# Minibinder substitutions against the flagellar secretion chaperone FliS

Target, FliS from Nitrospirota: MLTSYTRQYQQTQIMTSSGVQIVVLLYDAAIQSIELARRGIETNNLQDKGRFLGRAISIVGELNSVLDFERGGEIARSLRRLYEYMLTELVAANARHNTRHLDGPLRCLTTLRDGWREVAAQQQTPVAAGR

Starting binder: DPTPSEQLENMYKAIKEAIKKHPKDKKGLKAQLILFRAMVKIFDDEEGKEMYKELKELYEKATQ

Folding the sequences together gives this model.
């Protein structure tokens, strides 16, 4: 259930590697859902469109709902604004049946996912190289 | 609501202060730098690229 992953996302606000890896998985799932929704729109498959946009909206909504503003500060505030932008665009893609609204969310999610992957990698890198 | 440039400015100031106050938190500071760089890419902001270079230099000096 996404809720258990989302709770671990809150724990990763202190940058533990296991929590950051779960955030990466959530981003990958959202990206995949958006790509599947794009295909649904392009093939006029309204069932797939609704299913996969709903999934993407749910994942981004959970990421947004668990931001820790006390520990995250200005980065968390900027993430919240990006998630709200993404949610607005995903809802518009569904309402207007238009893949144009998917481009922004995909770019944002991909760029952030790559960043979180880098964070996860630096937390898993053996420290022996520097000592 | 702040513009993308204002958001980057606010993050820049916060990260700069975090480097000064918590220089021993190398992994936490590095994570903030990585995420700031991602935000600069998302906003496609030229001034933000210079902010990142400055923060990286401050981080390296403070965490030697």
């Amino acid at each position: 259930m996404l809720t258990s992953y989302t709770r671990q996302y809150q724990q990763t606000q202190i940058m533990t590697s296991s929590g950051v890896q779960i955030v990466v998985l959530l981003y990958d799932a959202a990206i995949q859902s958006i790509e599947l929704a794009r295909r649904g729109i392009e093939t006029n498959n309204l069932q797939d469109k609704g299913r996969f946009l709903g999934r993407a909206i749910s994942i981004v909504g959970e990421l947004n709902s668990v931001l820790d503003f006390e520990r995250g500060g200005e980065i968390a505030r900027s993430l919240r604004r990006l998630y709200e932008y993404m949610l607005t665009e995903l809802v518009a893609a569904n309402a207007r049946h238009n893949t144009r609204h998917l481009d922004g969310p995909l770019r944002c999610l991909t760029t952030l996912r790559d960043g979180w992957r880098e964070v996860a990698a630096q937390q898993q890198t053996p420290v022996a190289a520097g000592r | 609501d702040p513009t993308p440039s204002e958001q980057l400015e606010n993050m820049y100031k916060a990260i700069k202060e975090a480097i000064k106050k918590h220089p021993k938190d190398k992994k936490g500071l590095k994570a903030q730098l990585i995420l700031f760089r991602a935000m600069v890419k998302i906003f496609d902001d030229e001034e933000g690229k210079e902010m990142y270079k400055e923060l990286k230099e401050l981080y390296e000096k403070a965490t030697q």

All structures and outcomes here were predicted by computation, not measured, and real binding may differ.

## Helix 2 and the ends of the binder

With K41E, the binder's predicted hold on the target loosened greatly. K41, on the binder's second helix, had packed against the target's T111, whereas the glutamate design could not be placed reliably. The shorter, oppositely charged side chain may have been a poor replacement for lysine's long hydrocarbon stem. The starting design was kept.

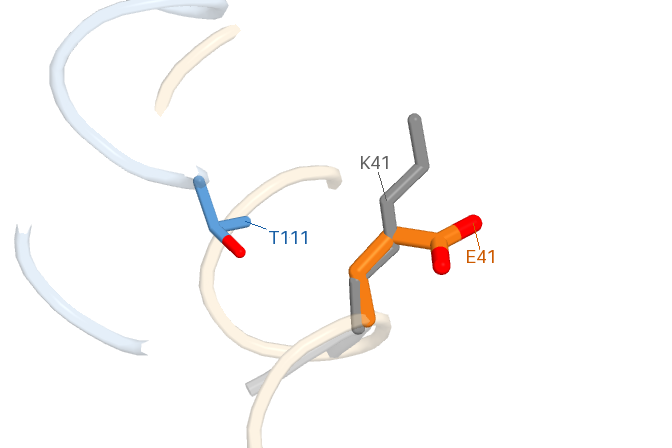
K41E beside the target's T111, with the variant laid onto the earlier pose, the old side chain in gray, the new one in orange and target residues in blue. Dashes in these pictures mark polar contacts in a single prediction; the text goes by what most predictions agree on, which may be fewer bonds.

D1S with Q32K counted as a predicted gain in binding and became the best design so far. Binder position 1 had no lasting target contact as either residue. In helix 2, K32 lay against the target's I75 as the glutamine had, and the binder's K27 gained packing against the target's Q122. Lysine's stem may suit the nonpolar I75, but neither substitution was tested alone.

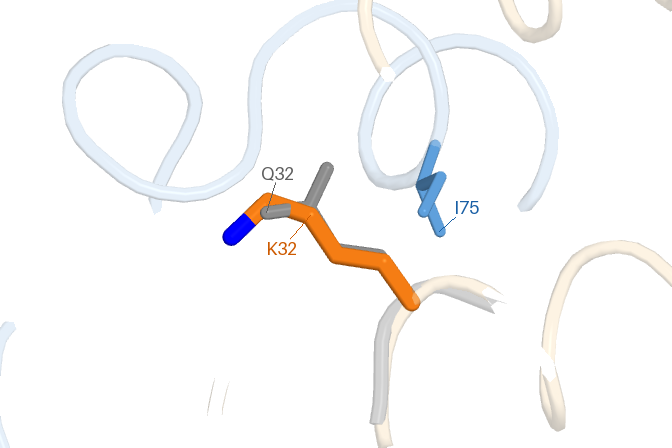
Q32K next to the target's I75.

The Q64A variant was expected to have about the affinity of the best design so far. Neither glutamine nor alanine at the binder's last position held a steady contact with FliS, so shortening the side chain probably had little to disturb. Q64 was kept.

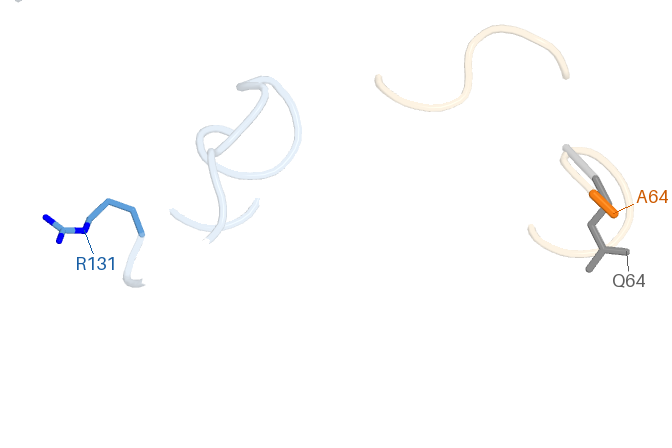
Q64A with the target's R131.

## Along the target's C-terminal helix and tail

The prediction placed P2Q with K27L far below the best design so far, with no dependable binding position. The binder's P2 had rested on the target's R81. K27, early in helix 2, had packed against the target's Q122 and Q123, hydrogen bonding to Q122 through its own backbone and also to the backbone of Q123. Leucine has no amino group to offer such a polar site, though either substitution could have been responsible. Both were dropped.

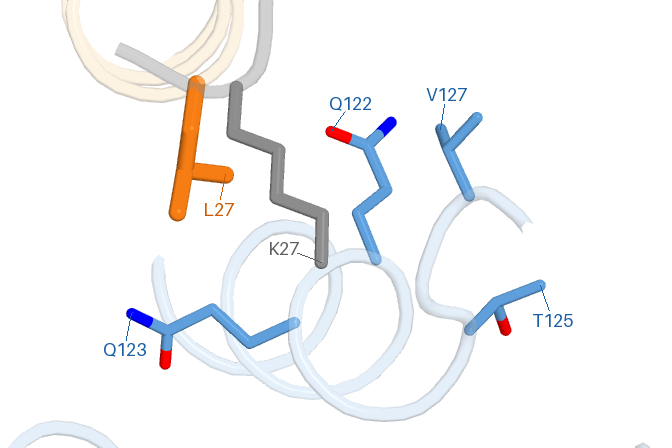
K27L with the target's Q122, Q123, T125 and V127.

With K27A and A31D, the modelled grip weakened sharply, and the binder again lacked a reliable placement. Alanine removed the long side chain that had reached the target's Q122 and Q123. Aspartate put a charge where the binder's small A31 had packed against the target's V119, and burying a charge against valine is usually costly. Both were plausible causes, and neither was carried forward.

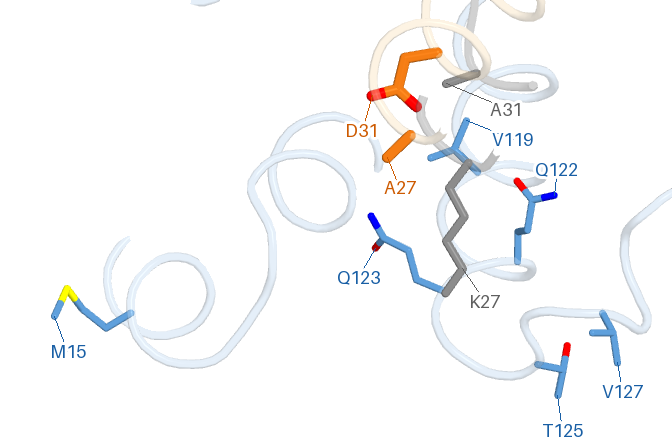
K27A and A31D with the target's M15, V119, Q122, Q123, T125 and V127.

K56E came out neutral for predicted binding and was not kept. This position on binder helix 3 had no lasting target contact with either charge. The binder's K27 stopped packing against the target's Q122, which suggested that this particular contact mattered little.

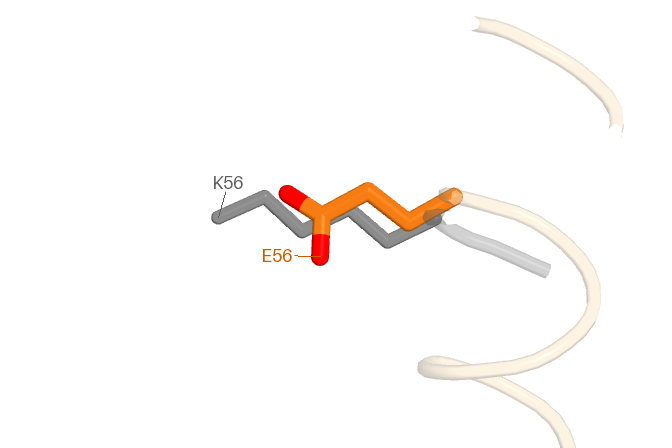
K56E, with no target residue close enough to be drawn.

The R37E variant was expected to lose much of its affinity. R37, in binder helix 2, had formed a salt bridge with the target's E118, and without it no trustworthy complex emerged. Glutamate would both break that pair and set two negative charges near each other. R37 stayed.

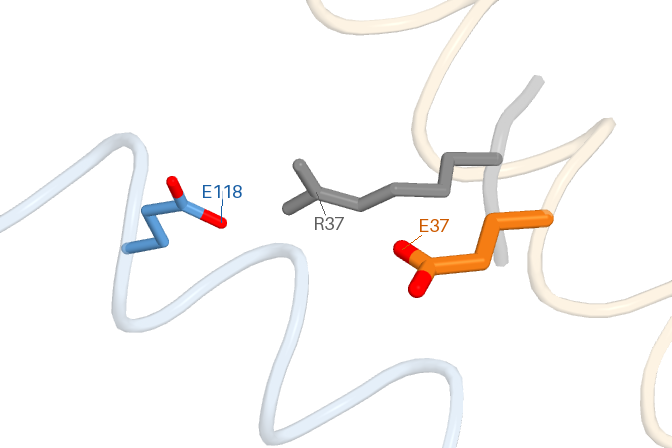
R37E opposite the target's E118.

The computed comparison also put R37S far below the best design so far, again without a reliable pose. Serine is short and uncharged, so it could neither pair with the target's E118 as arginine had nor repel it. Losing the arginine therefore seemed sufficient to unsettle this design, and the substitution was discarded.

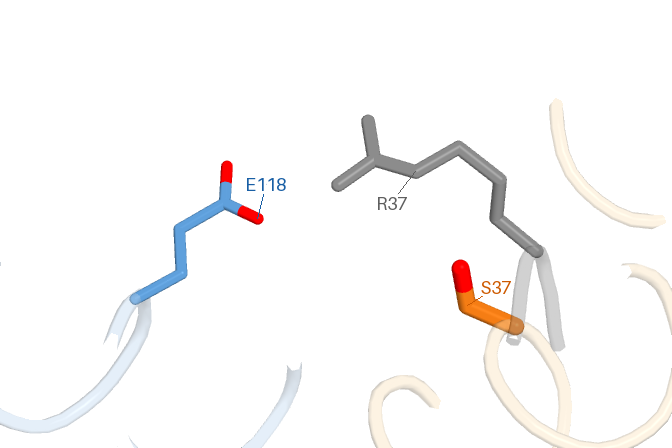
R37S opposite the target's E118.

## The patch from E74 to L82

With Q7M, the predicted hold became much looser. Q7, on binder helix 1, had hydrogen bonded to the target's S78. Methionine packed against S78 and R81 instead, while the binder's L35 lost contact with the target's I75. Nonpolar packing was apparently a poor trade for an amide that could partner the serine hydroxyl. Q7 was retained.

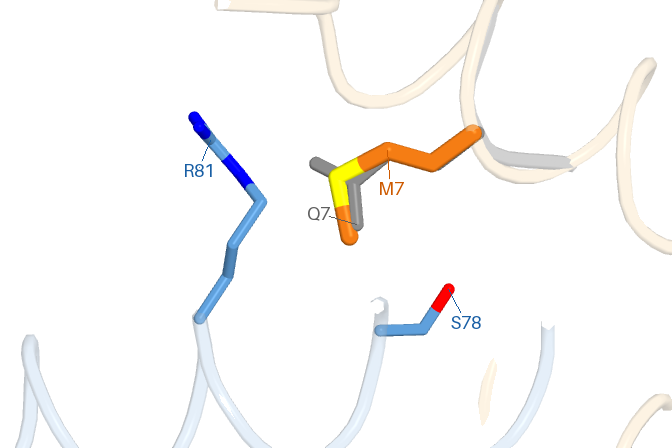
Q7M with the target's S78 and R81.

M39F was a winner for predicted binding and joined D1S and Q32K in the best design so far. In binder helix 2, methionine had packed against the target's S78, L79 and L82, and phenylalanine met the same residues. The gain may have come from fit, since a broad, rigid ring can cover leucines well and gives up less flexibility on binding than methionine does.

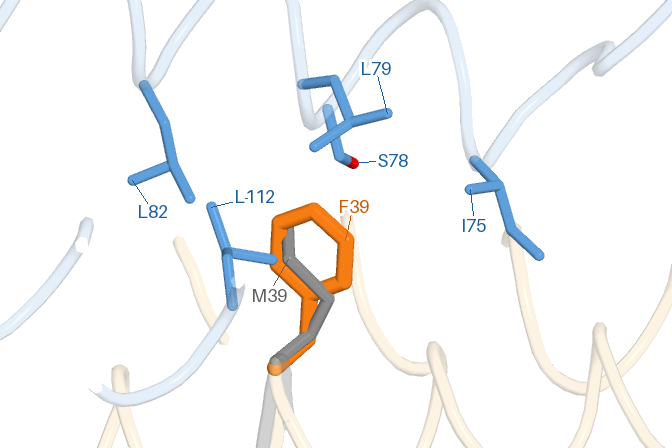
M39F among the target's I75, S78, L79, L82 and L112.

The M11R variant was predicted to bind far more weakly and was set aside. M11, on binder helix 1, had packed against the target's E74, I75 and S78. Arginine hydrogen bonded to S78 but came close to the target's R81, another positive charge, and the binder shifted.

On helix 2, A31 gained contact with the target's I75 and W116, and I34 with L112. However, the binder's P2 left R81, Q7 lost its bond to S78, and N10 left E74. Repulsion and the loss of methionine's packing probably dislodged helix 1, at a cost the new contacts did not repay.

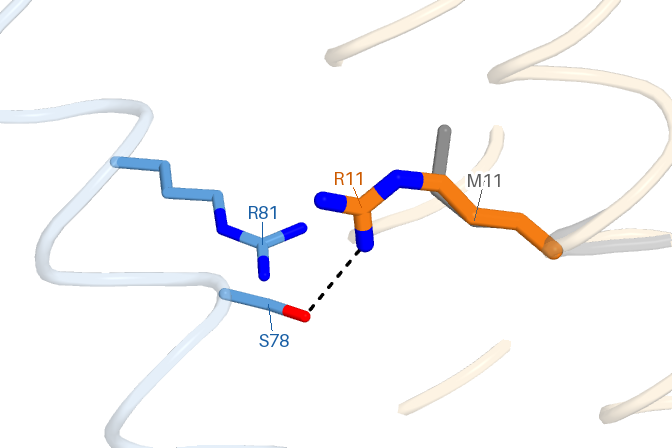
M11R near the target's S78 and R81, with the old binder laid onto the new pose.

The prediction ranked A14L far beneath the best design so far, so it was not adopted. A14, further along binder helix 1, had packed against the target's E74, but the larger leucine only grazed G72, G73 and E74. The binder's L35 lost its packing on the target's I75, and K27 lost a hydrogen bond it had been making to the backbone of the target's T125. The extra bulk may have kept the binder from seating closely.

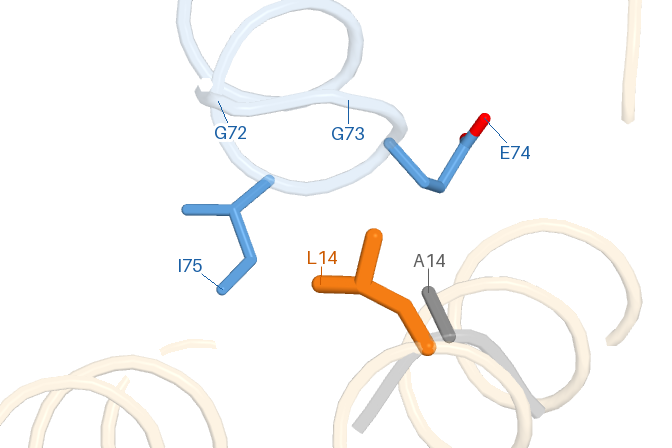
A14L beside the target's G72, G73, E74 and I75.

## The start of helix 2 and the binder's tail

With K26E and A31V, the computed hold slackened greatly, and both were dropped. The binder's K26 had packed against the target's V127, which glutamate only brushed. V31 kept alanine's contact with the target's V119 and also reached its M15. Meanwhile, the binder's K27 lost its hydrogen bonds to Q122 and Q123 and its packing on Q123. The branched valine may have wedged this end of the helix away, although its effect could not be separated from the charge reversal.

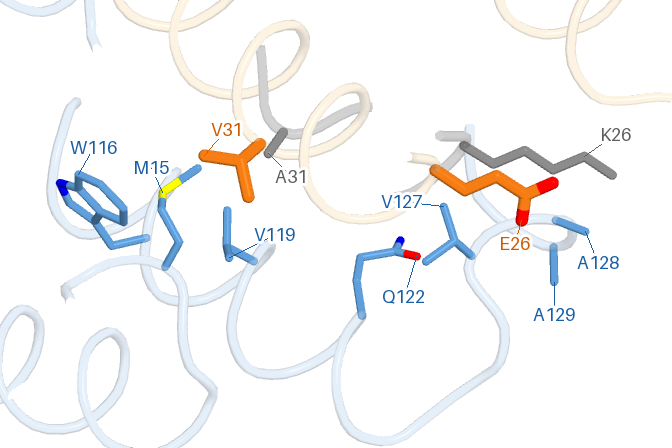
K26E and A31V with the target's M15, W116, V119, Q122 and V127 among the residues drawn.

K27F was a heavy loser for predicted binding, leaving no credible pose, and was not kept. The binder's K27 had hydrogen bonded to the target's Q122 and to the backbone of Q123 and T125, while packing against Q123 and V127. An aromatic ring offers packing but cannot replace lysine's amino group. This lone substitution suggested that losing K27 could also have been enough to sink the earlier leucine and alanine designs.

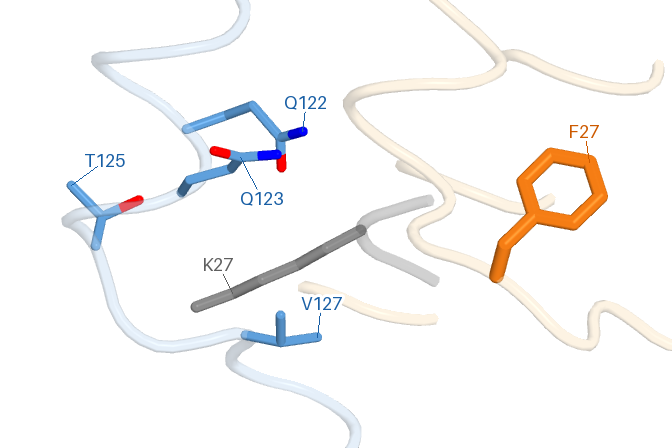
K27F laid onto the earlier pose, with the target's Q122, Q123, T125 and V127.

Q64A, now tried in the design carrying F39, was again expected to leave affinity about unchanged and was not adopted. The binder's last residue had no steady target contact before or after. Its K27 lost the hydrogen bond to the backbone of the target's T125, so that single bond appeared dispensable even though the lysine did not.

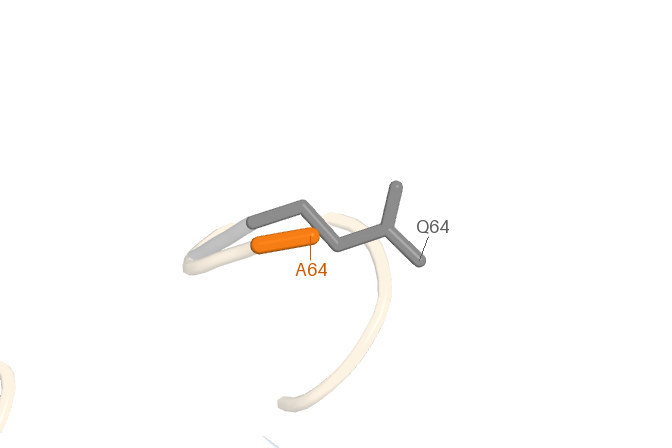
Q64A, with no target residue near enough to be shown.

## Helix 2 opposite T111 to E118

The prediction placed A38S above the best design so far, and it was carried forward. In binder helix 2, A38 had made only slight contact with the target's T111 and L112. Serine touched these just as lightly and also brushed G115. Its hydroxyl may have filled a little spare room, but no new hydrogen bond to the target appeared, and the contacts did not clearly explain the gain.

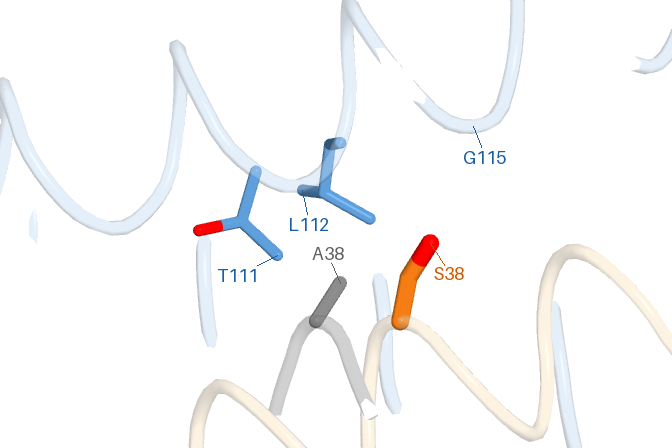
A38S facing the target's T111, L112 and G115.

With K41S and E60R, the predicted hold fell away steeply and the binder had no dependable placement. The binder's K41 had packed against the target's T111 and hydrogen bonded through its own backbone to R107, whereas E60, on helix 3, had no lasting target contact. Given the earlier K41E result, losing the long lysine was the likelier cause, though E60R was never tested alone. Neither was kept.

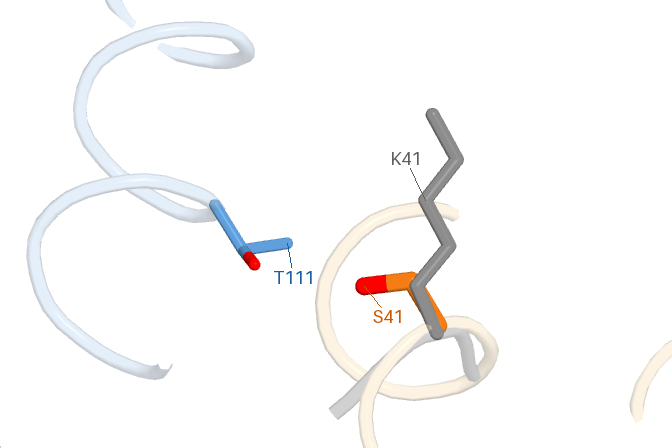
K41S laid onto the earlier pose beside the target's T111.

R37H with S38N counted as a predicted loss for binding, though a milder one, and was dropped. At binder position 37, histidine gave up the salt bridge to the target's E118 and made no steady contact in its place. N38 packed against the target's T111 and L112, which serine had only skimmed. The missing bridge probably outweighed that packing, in keeping with the other R37 designs, but the pair left each substitution's share uncertain.

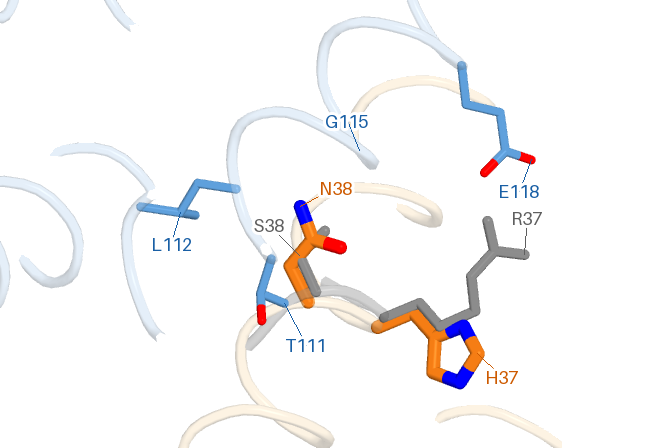
R37H and S38N with the target's T111, L112, G115 and E118.

## The whole interface

The best design overall carried D1S, Q32K, A38S and M39F. It was predicted to bind far better than the starting design, and its interface was modelled with confidence.

Final binder: SPTPSEQLENMYKAIKEAIKKHPKDKKGLKAKLILFRSFVKIFDDEEGKEMYKELKELYEKATQ

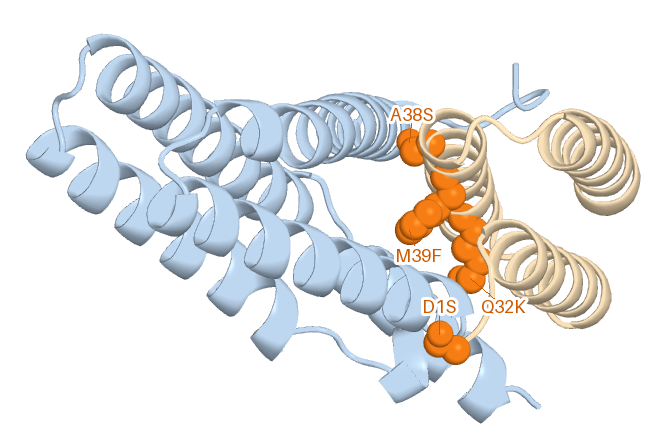
The final complex, with the target in pale blue, the binder in pale orange and the side chains that differ from the start as orange spheres.

The predictions favored a binder whose second helix laid nonpolar side chains along FliS. Binder F39 covered the target's S78, L79 and L82, and did better there than methionine. I42 met L82, C108, T111 and L112, L35 met I75 and W116, and I34 met G115, E118 and V119, although these three binder positions were never varied. K32, introduced together with S1, lay against I75.

Around this core, the predictions favored long, positive side chains on the binder: K27 for the target's Q123 backbone and V127, R37 for a salt bridge with E118, and K41 against T111. Every design that replaced one of them fared worse. On helix 1, the preference was for a hydrogen-bonding Q7 at the target's S78 and a nonpolar M11 across E74, I75 and S78.

Small residues were favored at binder positions 14 and 38, alanine and serine respectively, and probably at 31, where larger residues were tried only in pairs. The changes to avoid were added bulk at 14, a positive charge at 11 near the target's R81, and trading the polar contacts of 7 or 27 for nonpolar side chains. The substitutions at 56 and 64, which had no steady target contact, made little predicted difference.